Editing a minibinder against a bacterial autotransporter domain

The target is an autotransporter domain-containing protein from an uncultured gammaproteobacterium, and the sequence used here may be one domain of it. Domains of this family typically fold into a β-barrel in the bacterial outer membrane. The binder is a minibinder of 67 residues. Both the structures and the binding outcomes described here were computed, not measured, and any of them could be wrong.

Target sequence: MQKGKFDLSPYARYDISHIKMKATDTLTNSESSTDEALAIGADFNYISDYKGGELTRFVNLEYKSDIRRDGTDYISKNAEQEVTMKLGMDYQVKDTSISVNYERVQATNNKAHSNGIEGSLRWKF

Starting binder sequence: SLIIILSFEITYRSKNGTSTTLAIIITLNEGEVSLSYRFRYDDDDDDDDDDDEIFERIRLRFYLYLQ

The predicted pose of the binder on its target:
Amino acid sequence: MQKGKFDLSPYARYDISHIKMKATDTLTNSESSTDEALAIGADFNYISDYKGGELTRFVNLEYKSDIRRDGTDYISKNAEQEVTMKLGMDYQVKDTSISVNYERVQATNNKAHSNGIEGSLRWKF
Amino acid sequence: SLIIILSFEITYRSKNGTSTTLAIIITLNEGEVSLSYRFRYDDDDDDDDDDDEIFERIRLRFYLYLQ
């Protein structure tokens, strides 16, 4: 049985989003807004060898709080604060890795949530 | 260190308060590049008296990380 290593990676993140929306009304061409948010979180990684590559199983926990919300409130019910959990794995051989994760986003006001799946390819140079 | 993440998202919202998002995400870090695809399903957790319908939403995101 191979032994793995634990790694804890805390972070902070500043998000800027520019959003364009189309409504069904013919008088509305496009509405745009800029949203800003701050997030803090951590990645919890368990890194081990598997069949000649590096297998990392990870958990992410993140808290994000909006700083500014313009023009999008009528379609977003979880806009003020959100908690995110991700569960996933990454497999790296040489300079290339592939990963998949599941994510759950929960608005802290309990008005909305999301579930998602993400796949990624990564190259080192 | 600085990590630059650019994402492009398209969201379709149905009138029952659910939505589906597809995103393409490009991450640039020193000596690395990644390309990600994300599928996300959003759902309302409470009742409200408005049913909204939106044809599409396009979002561009830029992220700055500190580690």
């Amino acid at each position: 049985m191979q032994k793995g290593k634990f790694d804890l990676s805390p972070y902070a993140r500043y998000d800027i989003s520019h959003i364009k929306m189309k409504a069904t009304d013919t008088l509305t061409n496009s509405e745009s807004s800029t949203d800003e948010a701050l997030a803090i979180g951590a990645d919890f990684n368990y890194i081990s060898d598997y069949k000649g590559g590096e297998l990392t199983r990870f958990v992410n926990l993140e808290y994000k709080s909006d700083i500014r919300r313009d023009g999008t409130d009528y379609i977003s019910k979880n806009a003020e604060q959100e908690v995110t959990m991700k569960l996933g794995m990454d497999y790296q051989v040489k300079d290339t890795s592939i990963s998949v994760n599941y994510e759950r986003v929960q608005a802290t006001n309990n008005k909305a949530h999301s579930n998602g799946i993400e796949g990624s390819l990564r190259w080192k140079f | 260190s600085l990590i630059i993440i650019l994402s492009f998202e398209i969201t379709y919202r149905s009138k029952n308060g659910t939505s589906t998002t597809l995103a393409i995400i490009i991450t640039l870090n020193e000596g690395e590049v990644s390309l990600s695809y994300r599928f996300r399903y959003d759902d309302d957790d409470d009742d409200d008296d408005d049913d909204d319908e939106i044809f599409e939403r396009i979002r561009l995101r830029f992220y700055l990380y500190l580690q």

The site was formed mainly by two target strands, one running from about S9 to D25 and the other from about A112 to F125, with a loop around D73 to N78 beside them. In the starting model, binder strand 3 (G31 to D43) paired backbone to backbone with the second of these, and binder strand 4 (E56 to L66) paired with the first. Charged side chains sat around that framework: binder E32 faced target R122, and binder R38 faced target E103 and E118. A long acidic run in the binder, D42 to D52, passed close to target K77 and K111.

The first candidate carried L35I, in the middle of binder strand 3. L35 met the target through backbone pairing with L121. The edit was computed to be neutral, so the working design stayed as it was. I35 kept the same pairing, and since both side chains are aliphatic and of equal size, little had probably changed for the target.

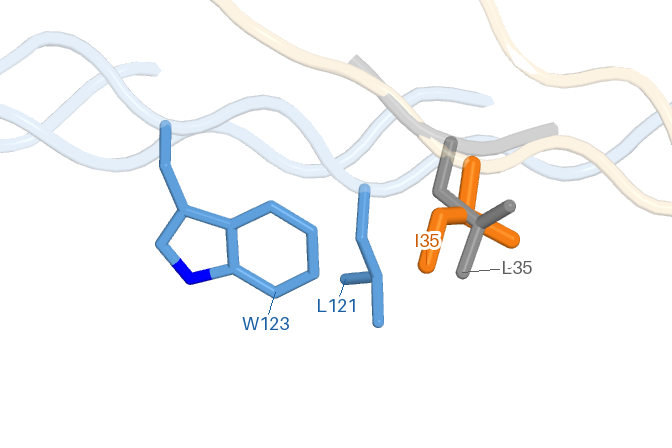
L35I in close-up, with the old side chain in gray, the new one in orange, and target residues L121 and W123 in blue. Throughout, dashed lines are the polar contacts of just the one model drawn; some don't hold up in repeat predictions, and the text doesn't count them.

Next came E53K + I58K, both on strand 4. E53, at the end of the acidic run, had no lasting contact with the target, while I58 paired through its backbone with K20. The pair is expected to be a stronger binder than the start, and both edits were carried forward. K53 now hydrogen-bonded to Y74, K58 kept the pairing with K20, and the backbone of neighboring I54 gained a hydrogen bond to T24. Replacing an acid with a base beside so many aspartates may have eased their mutual repulsion, but the two edits were not separated.

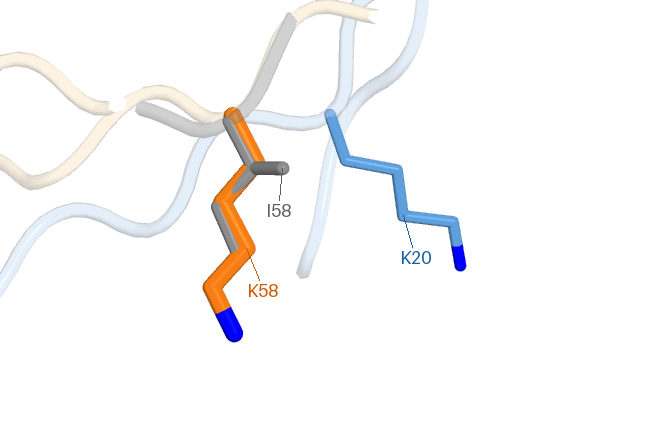
I58K in close-up, with target residue K20.

F62I was tried on that new working design. F62, on strand 4, paired with I16 through its backbone and laid its ring against the same residue. The calculation saw no real difference, and F62 was retained. I62 held the backbone pairing but lost the side-chain contact, which suggests that the ring's touch on I16 contributed little by itself.

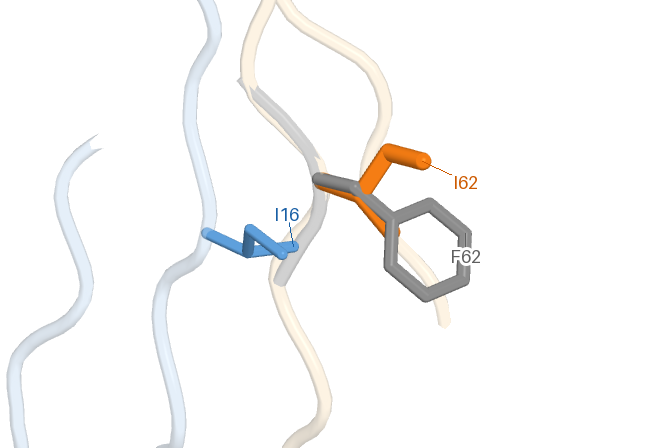
F62I in close-up, with target residue I16.

The following candidate joined F39I on strand 3 to K58Q on strand 4. F39 paired with I117 and K58 with K20, both through the backbone. Together they came out level with the working design in the prediction, and neither was kept. Both pairings survived, so the backbone probably mattered more than the side chains here. The result also gave no sign that a positive charge was needed at position 58, though a small gain at one site could have hidden a small loss at the other.

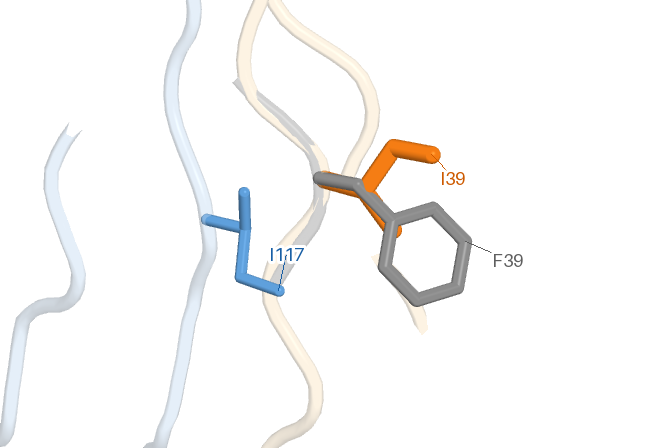
F39I in close-up, with target residue I117.

D44N fell at the end of strand 3, where the acidic run begins. D44 made only loose contact with K111. The edit was computed to be favorable, and N44 became part of the working design. Asparagine lay loosely near I75, K77, K111 and A112, while D45 lost a hydrogen bond to H113 and D46 lost its contact with K111. Since an aspartate near lysines ought to be welcome, the gain may have come from relieving the crowd of negative charges within the binder.

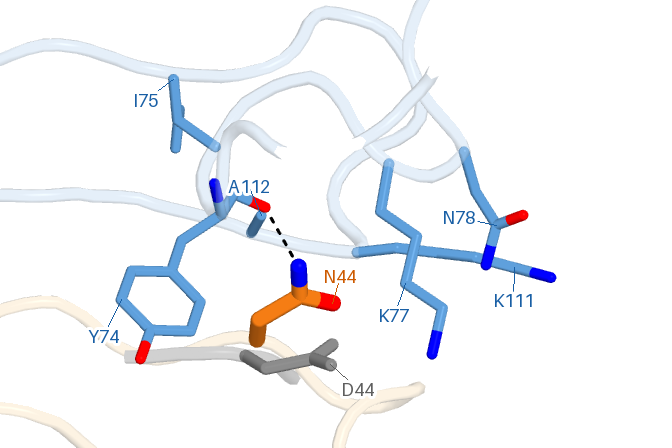
D44N in close-up, with target residues Y74, I75, K77, N78, K111 and A112.

Two tyrosines were then introduced at once, R13Y on strand 1 and I54Y on strand 4. R13 rested against Y74, and I54 both paired with T24 and lay against it. The candidate is expected to bind about as well as the working design, which was left alone. Y13 moved onto M21 and I75, Y54 spread over M21, K22, A23 and E31, and K53 took up backbone pairing with T24. The contacts do not explain why this wider coverage earned nothing.

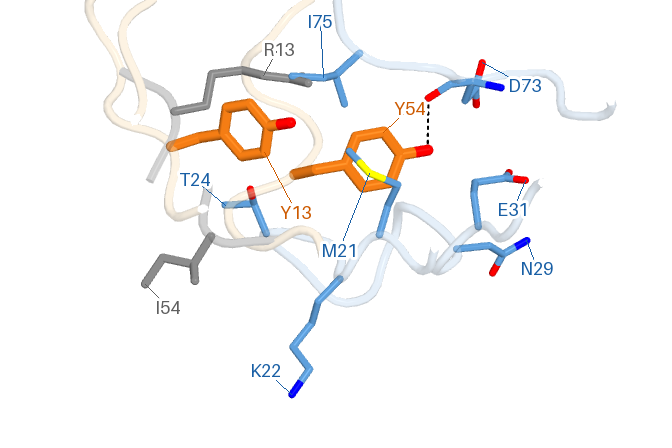
R13Y and I54Y in close-up, with the old binder laid onto the new pose and target residues M21, K22, T24, N29, E31, D73 and I75.

R57E reversed a charge on strand 4, where the long side chain of R57 covered I19 and M21. It is expected to be a weaker binder and was dropped. E57 reached only M21, and I54 lost its contact with T24. Two new polar contacts, from N44 to the backbone of I75 and from R61 to D73, did not make up for this. Glutamate is shorter than arginine and probably covered less of the target's hydrophobic surface.

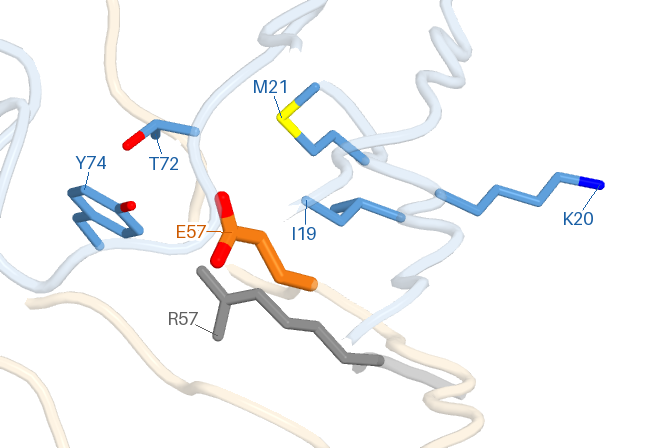
R57E in close-up, with target residues I19, K20, M21, T72 and Y74.

L60P placed a proline in the middle of strand 4, at a residue whose backbone paired with H18. The calculation strongly disfavored it, by a wide margin, and L60 stayed. The pairing with H18 disappeared, leaving P60 with only a glancing contact to I16. Proline has no backbone N-H to offer, which is the likely reason that a strand held by its backbone suffered so much.

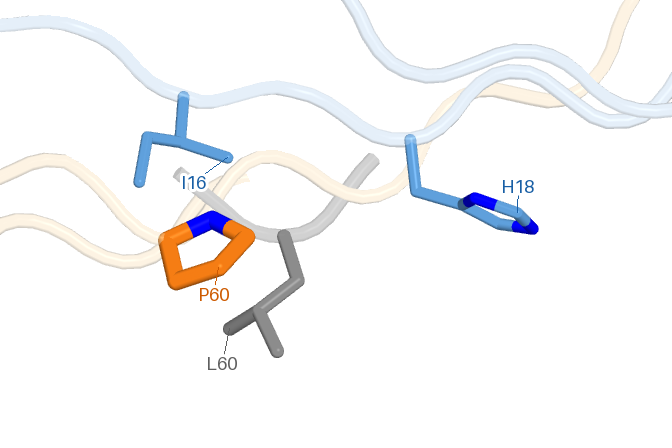
L60P in close-up, with target residues I16 and H18.

F62W returned to the position where isoleucine had been tried. F62 still paired with I16 and touched it with its ring. This time the edit came out behind in the prediction, and F62 was kept. W62 held the pairing but lost the side-chain contact, and I54 came away from T24. Isoleucine had lost the same ring contact without penalty, so the extra bulk of tryptophan is the likelier problem.

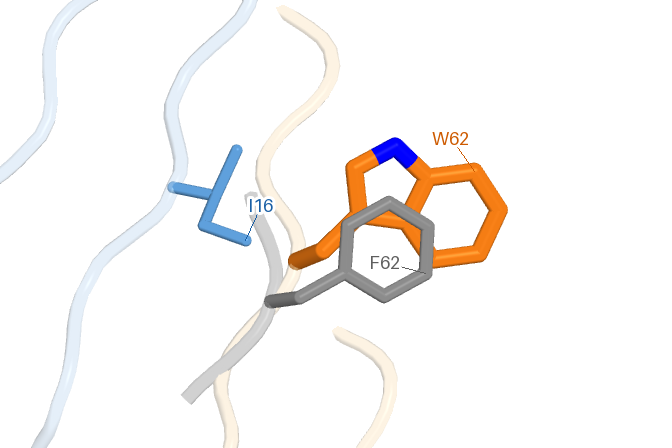
F62W in close-up, with target residue I16.

Then N44K was combined with L66M. N44 had its loose contacts with I75, K77, K111 and A112, and L66, near the end of the chain, paired through its backbone with A12. The calculation disfavored the combination, and neither edit was carried forward. M66 kept its pairing, while K44 stayed near only K111 and A112. A lysine so close to K77 and K111 would be expected to meet repulsion, though the share of L66M in the result is unknown.

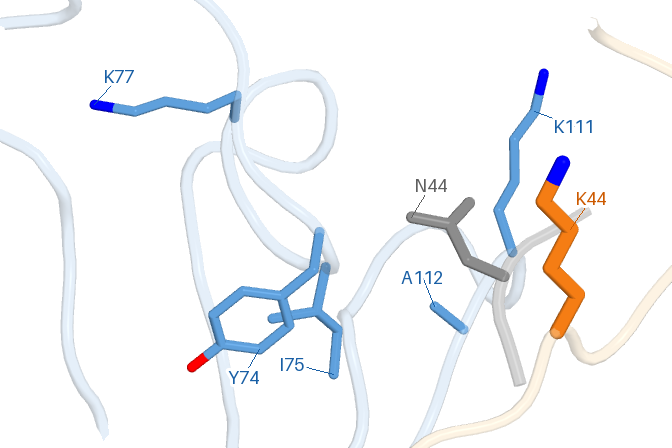
N44K in close-up, with target residues Y74, I75, K77, K111 and A112.

R38Y came together with D47S. R38, on strand 3, formed a salt bridge with E118 and lay against it, while D47, in the acidic loop, had no lasting contact. The pair was computed to be unfavorable, and the working design stood. Y38 hydrogen-bonded to E103 and touched both E103 and E118, S47 still met nothing, and D45 gained a hydrogen bond to H113. Losing a positive charge opposite two glutamates is a plausible cause, but the two edits were not told apart.

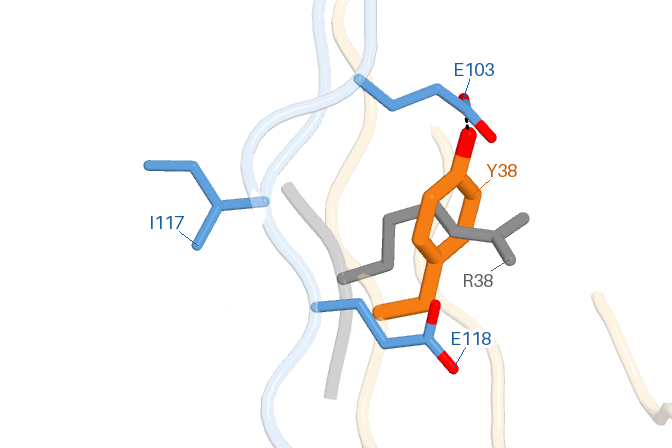
R38Y in close-up, with target residues E103, I117 and E118.

R59Y was made on strand 4, where R59 touched S17 and I19 and formed a salt bridge with D73. It was predicted to make no meaningful difference, and arginine remained. Y59 kept only S17, but F55 now reached I19 and L60 reached I16. Those nearby hydrophobic contacts may have offset the lost salt bridge.

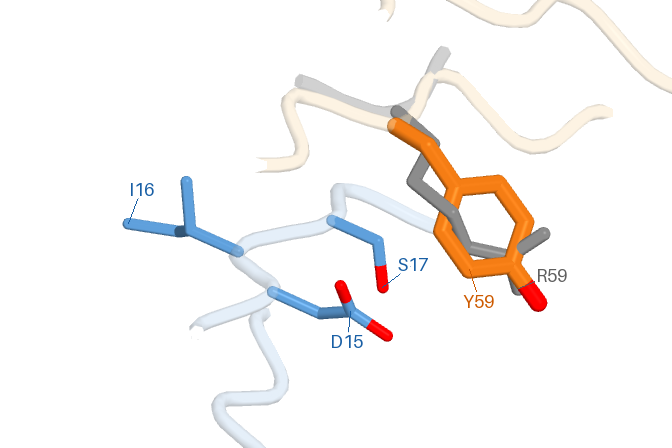
R59Y in close-up, with the old binder laid onto the new pose and target residues D15, I16 and S17.

E32Q removed a charge near the start of strand 3. E32 formed a salt bridge with R122 and lay along R122 and K124. The candidate is expected to bind less well than the working design, so E32 was kept. Q32 touched the same two residues and hydrogen-bonded to R122, and R40, D45 and D46 gained contacts with S114, H113 and K111. None of this compensated, probably because a neutral side chain attracts two basic residues less strongly than an acid does.

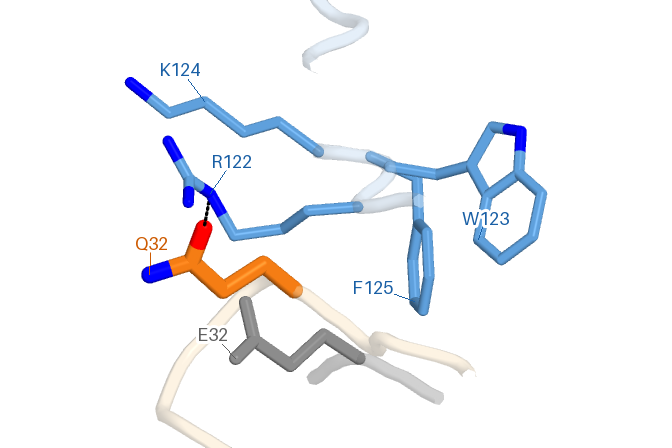
E32Q in close-up, with target residues R122, W123, K124 and F125.

D46E was paired with K53S. D46 touched K77 and N78 and hydrogen-bonded to N78, while K53 at this stage had no lasting contact. Together they came out behind in the prediction and were set aside. E46 gained contacts, reaching S76, K77, N78 and K111, with hydrogen bonds to S76, N78 and the backbone of K77 and N78. S53 came only loosely near D25, and I54 lost T24. The contacts at position 46 do not explain the loss, although giving up the positive charge at 53 may have contributed.

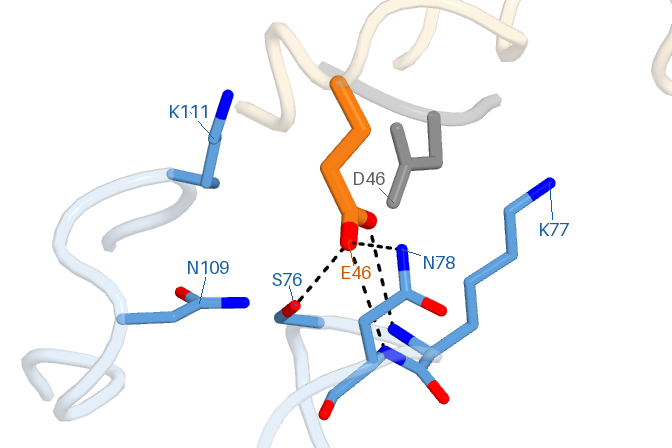
D46E in close-up, with target residues S76, K77, N78, N109 and K111.

D47V revisited the acidic loop, this time alone, at a residue with no lasting contact. The edit is favored by the calculation, and V47 joined the working design. Valine settled against K77, perhaps because its hydrophobic side chain could lie along the aliphatic part of the lysine. The model of this design also paired strand 4 differently, with F62 now opposite Y14 instead of I16.

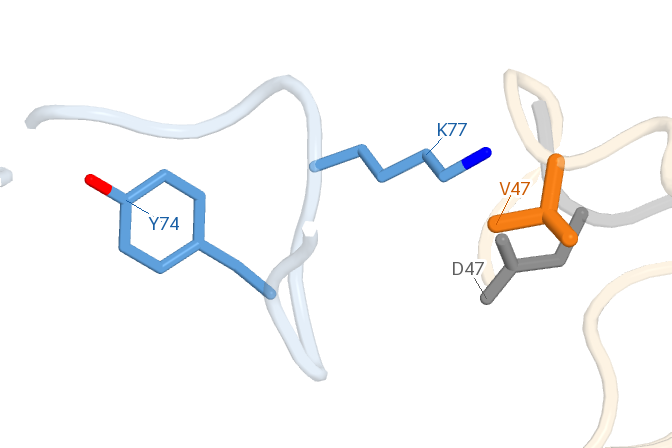
D47V in close-up, with target residues Y74 and K77.

The last candidate combined F62I with L66F. In the new arrangement F62 paired with and touched Y14, and L66 did the same with P10. The combination is computed to be a weaker binder, and both original residues stayed. I62 paired with I16 and F66 with A12, so this part of the strand had slid back by two residues. R40 gained a salt bridge with E103, L64 touched Y14 and Q67 touched Y11, but R40 lost G116 and N44 lost A112. The slide may have cost the binder its better fit, and which edit caused it is unclear.

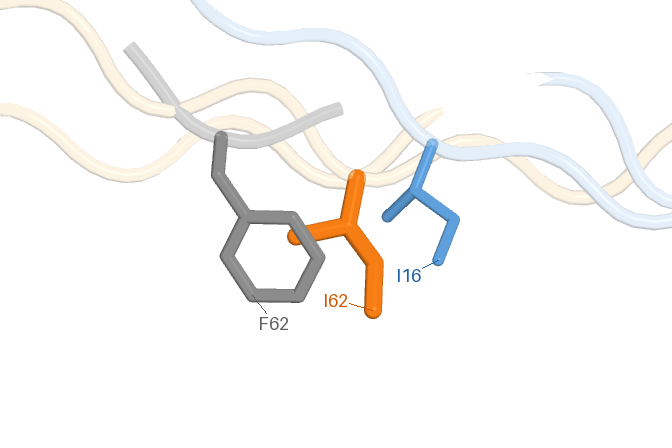
F62I in close-up, with the old binder laid onto the new pose and target residue I16.

The best design overall was therefore the start with E53K, I58K, D44N and D47V, and it is predicted to bind far better than the start. In its model, K53 and R13 both formed salt bridges with D73, N44 hydrogen-bonded to N78, and V47 lay against K77.

Final binder sequence: SLIIILSFEITYRSKNGTSTTLAIIITLNEGEVSLSYRFRYDDNDDVDDDDDKIFERKRLRFYLYLQ

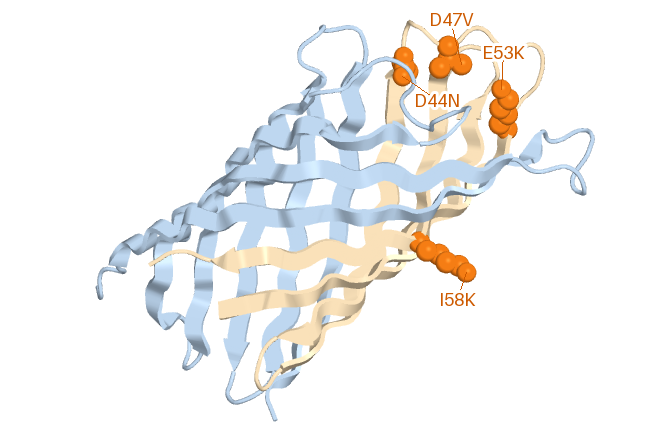
The whole final complex, with the target in pale blue, the binder in pale orange, and the side chains that differ from the start shown as orange spheres.

Taken together, the predictions favor a binder that keeps two unbroken strands paired with the target's, strand 3 along H113 to F125 and strand 4 along P10 to T24. Proline within strand 4 is the clearest thing to avoid. Where a residue mainly offers its backbone, as at L35, one aliphatic side chain seems as good as another. F62 accepted isoleucine at first but not tryptophan, and its later failure as isoleucine came alongside L66F.

Around the strands, charge should complement the target. An acid at 32 suits R122 and K124, and a base at 38 probably suits E103 and E118, though that test included a second edit. Position 57 favors a long arginine over glutamate across the hydrophobic patch at I19 and M21, whereas arginine at 59 looks replaceable by tyrosine.

The acidic run appears to benefit from selective thinning. Neutral asparagine is favored at 44, where lysine did poorly in a combined edit, and valine is favored at 47 against K77. Lysine at 53 is a reasonable choice near D73, but its benefit was never isolated from its partner edits, and lysine at 58 has no demonstrated advantage over glutamine. More contact is not a reliable guide here, since the added tyrosines at 13 and 54 and the longer acid at 46, tested with K53S, brought more of it without a predicted gain.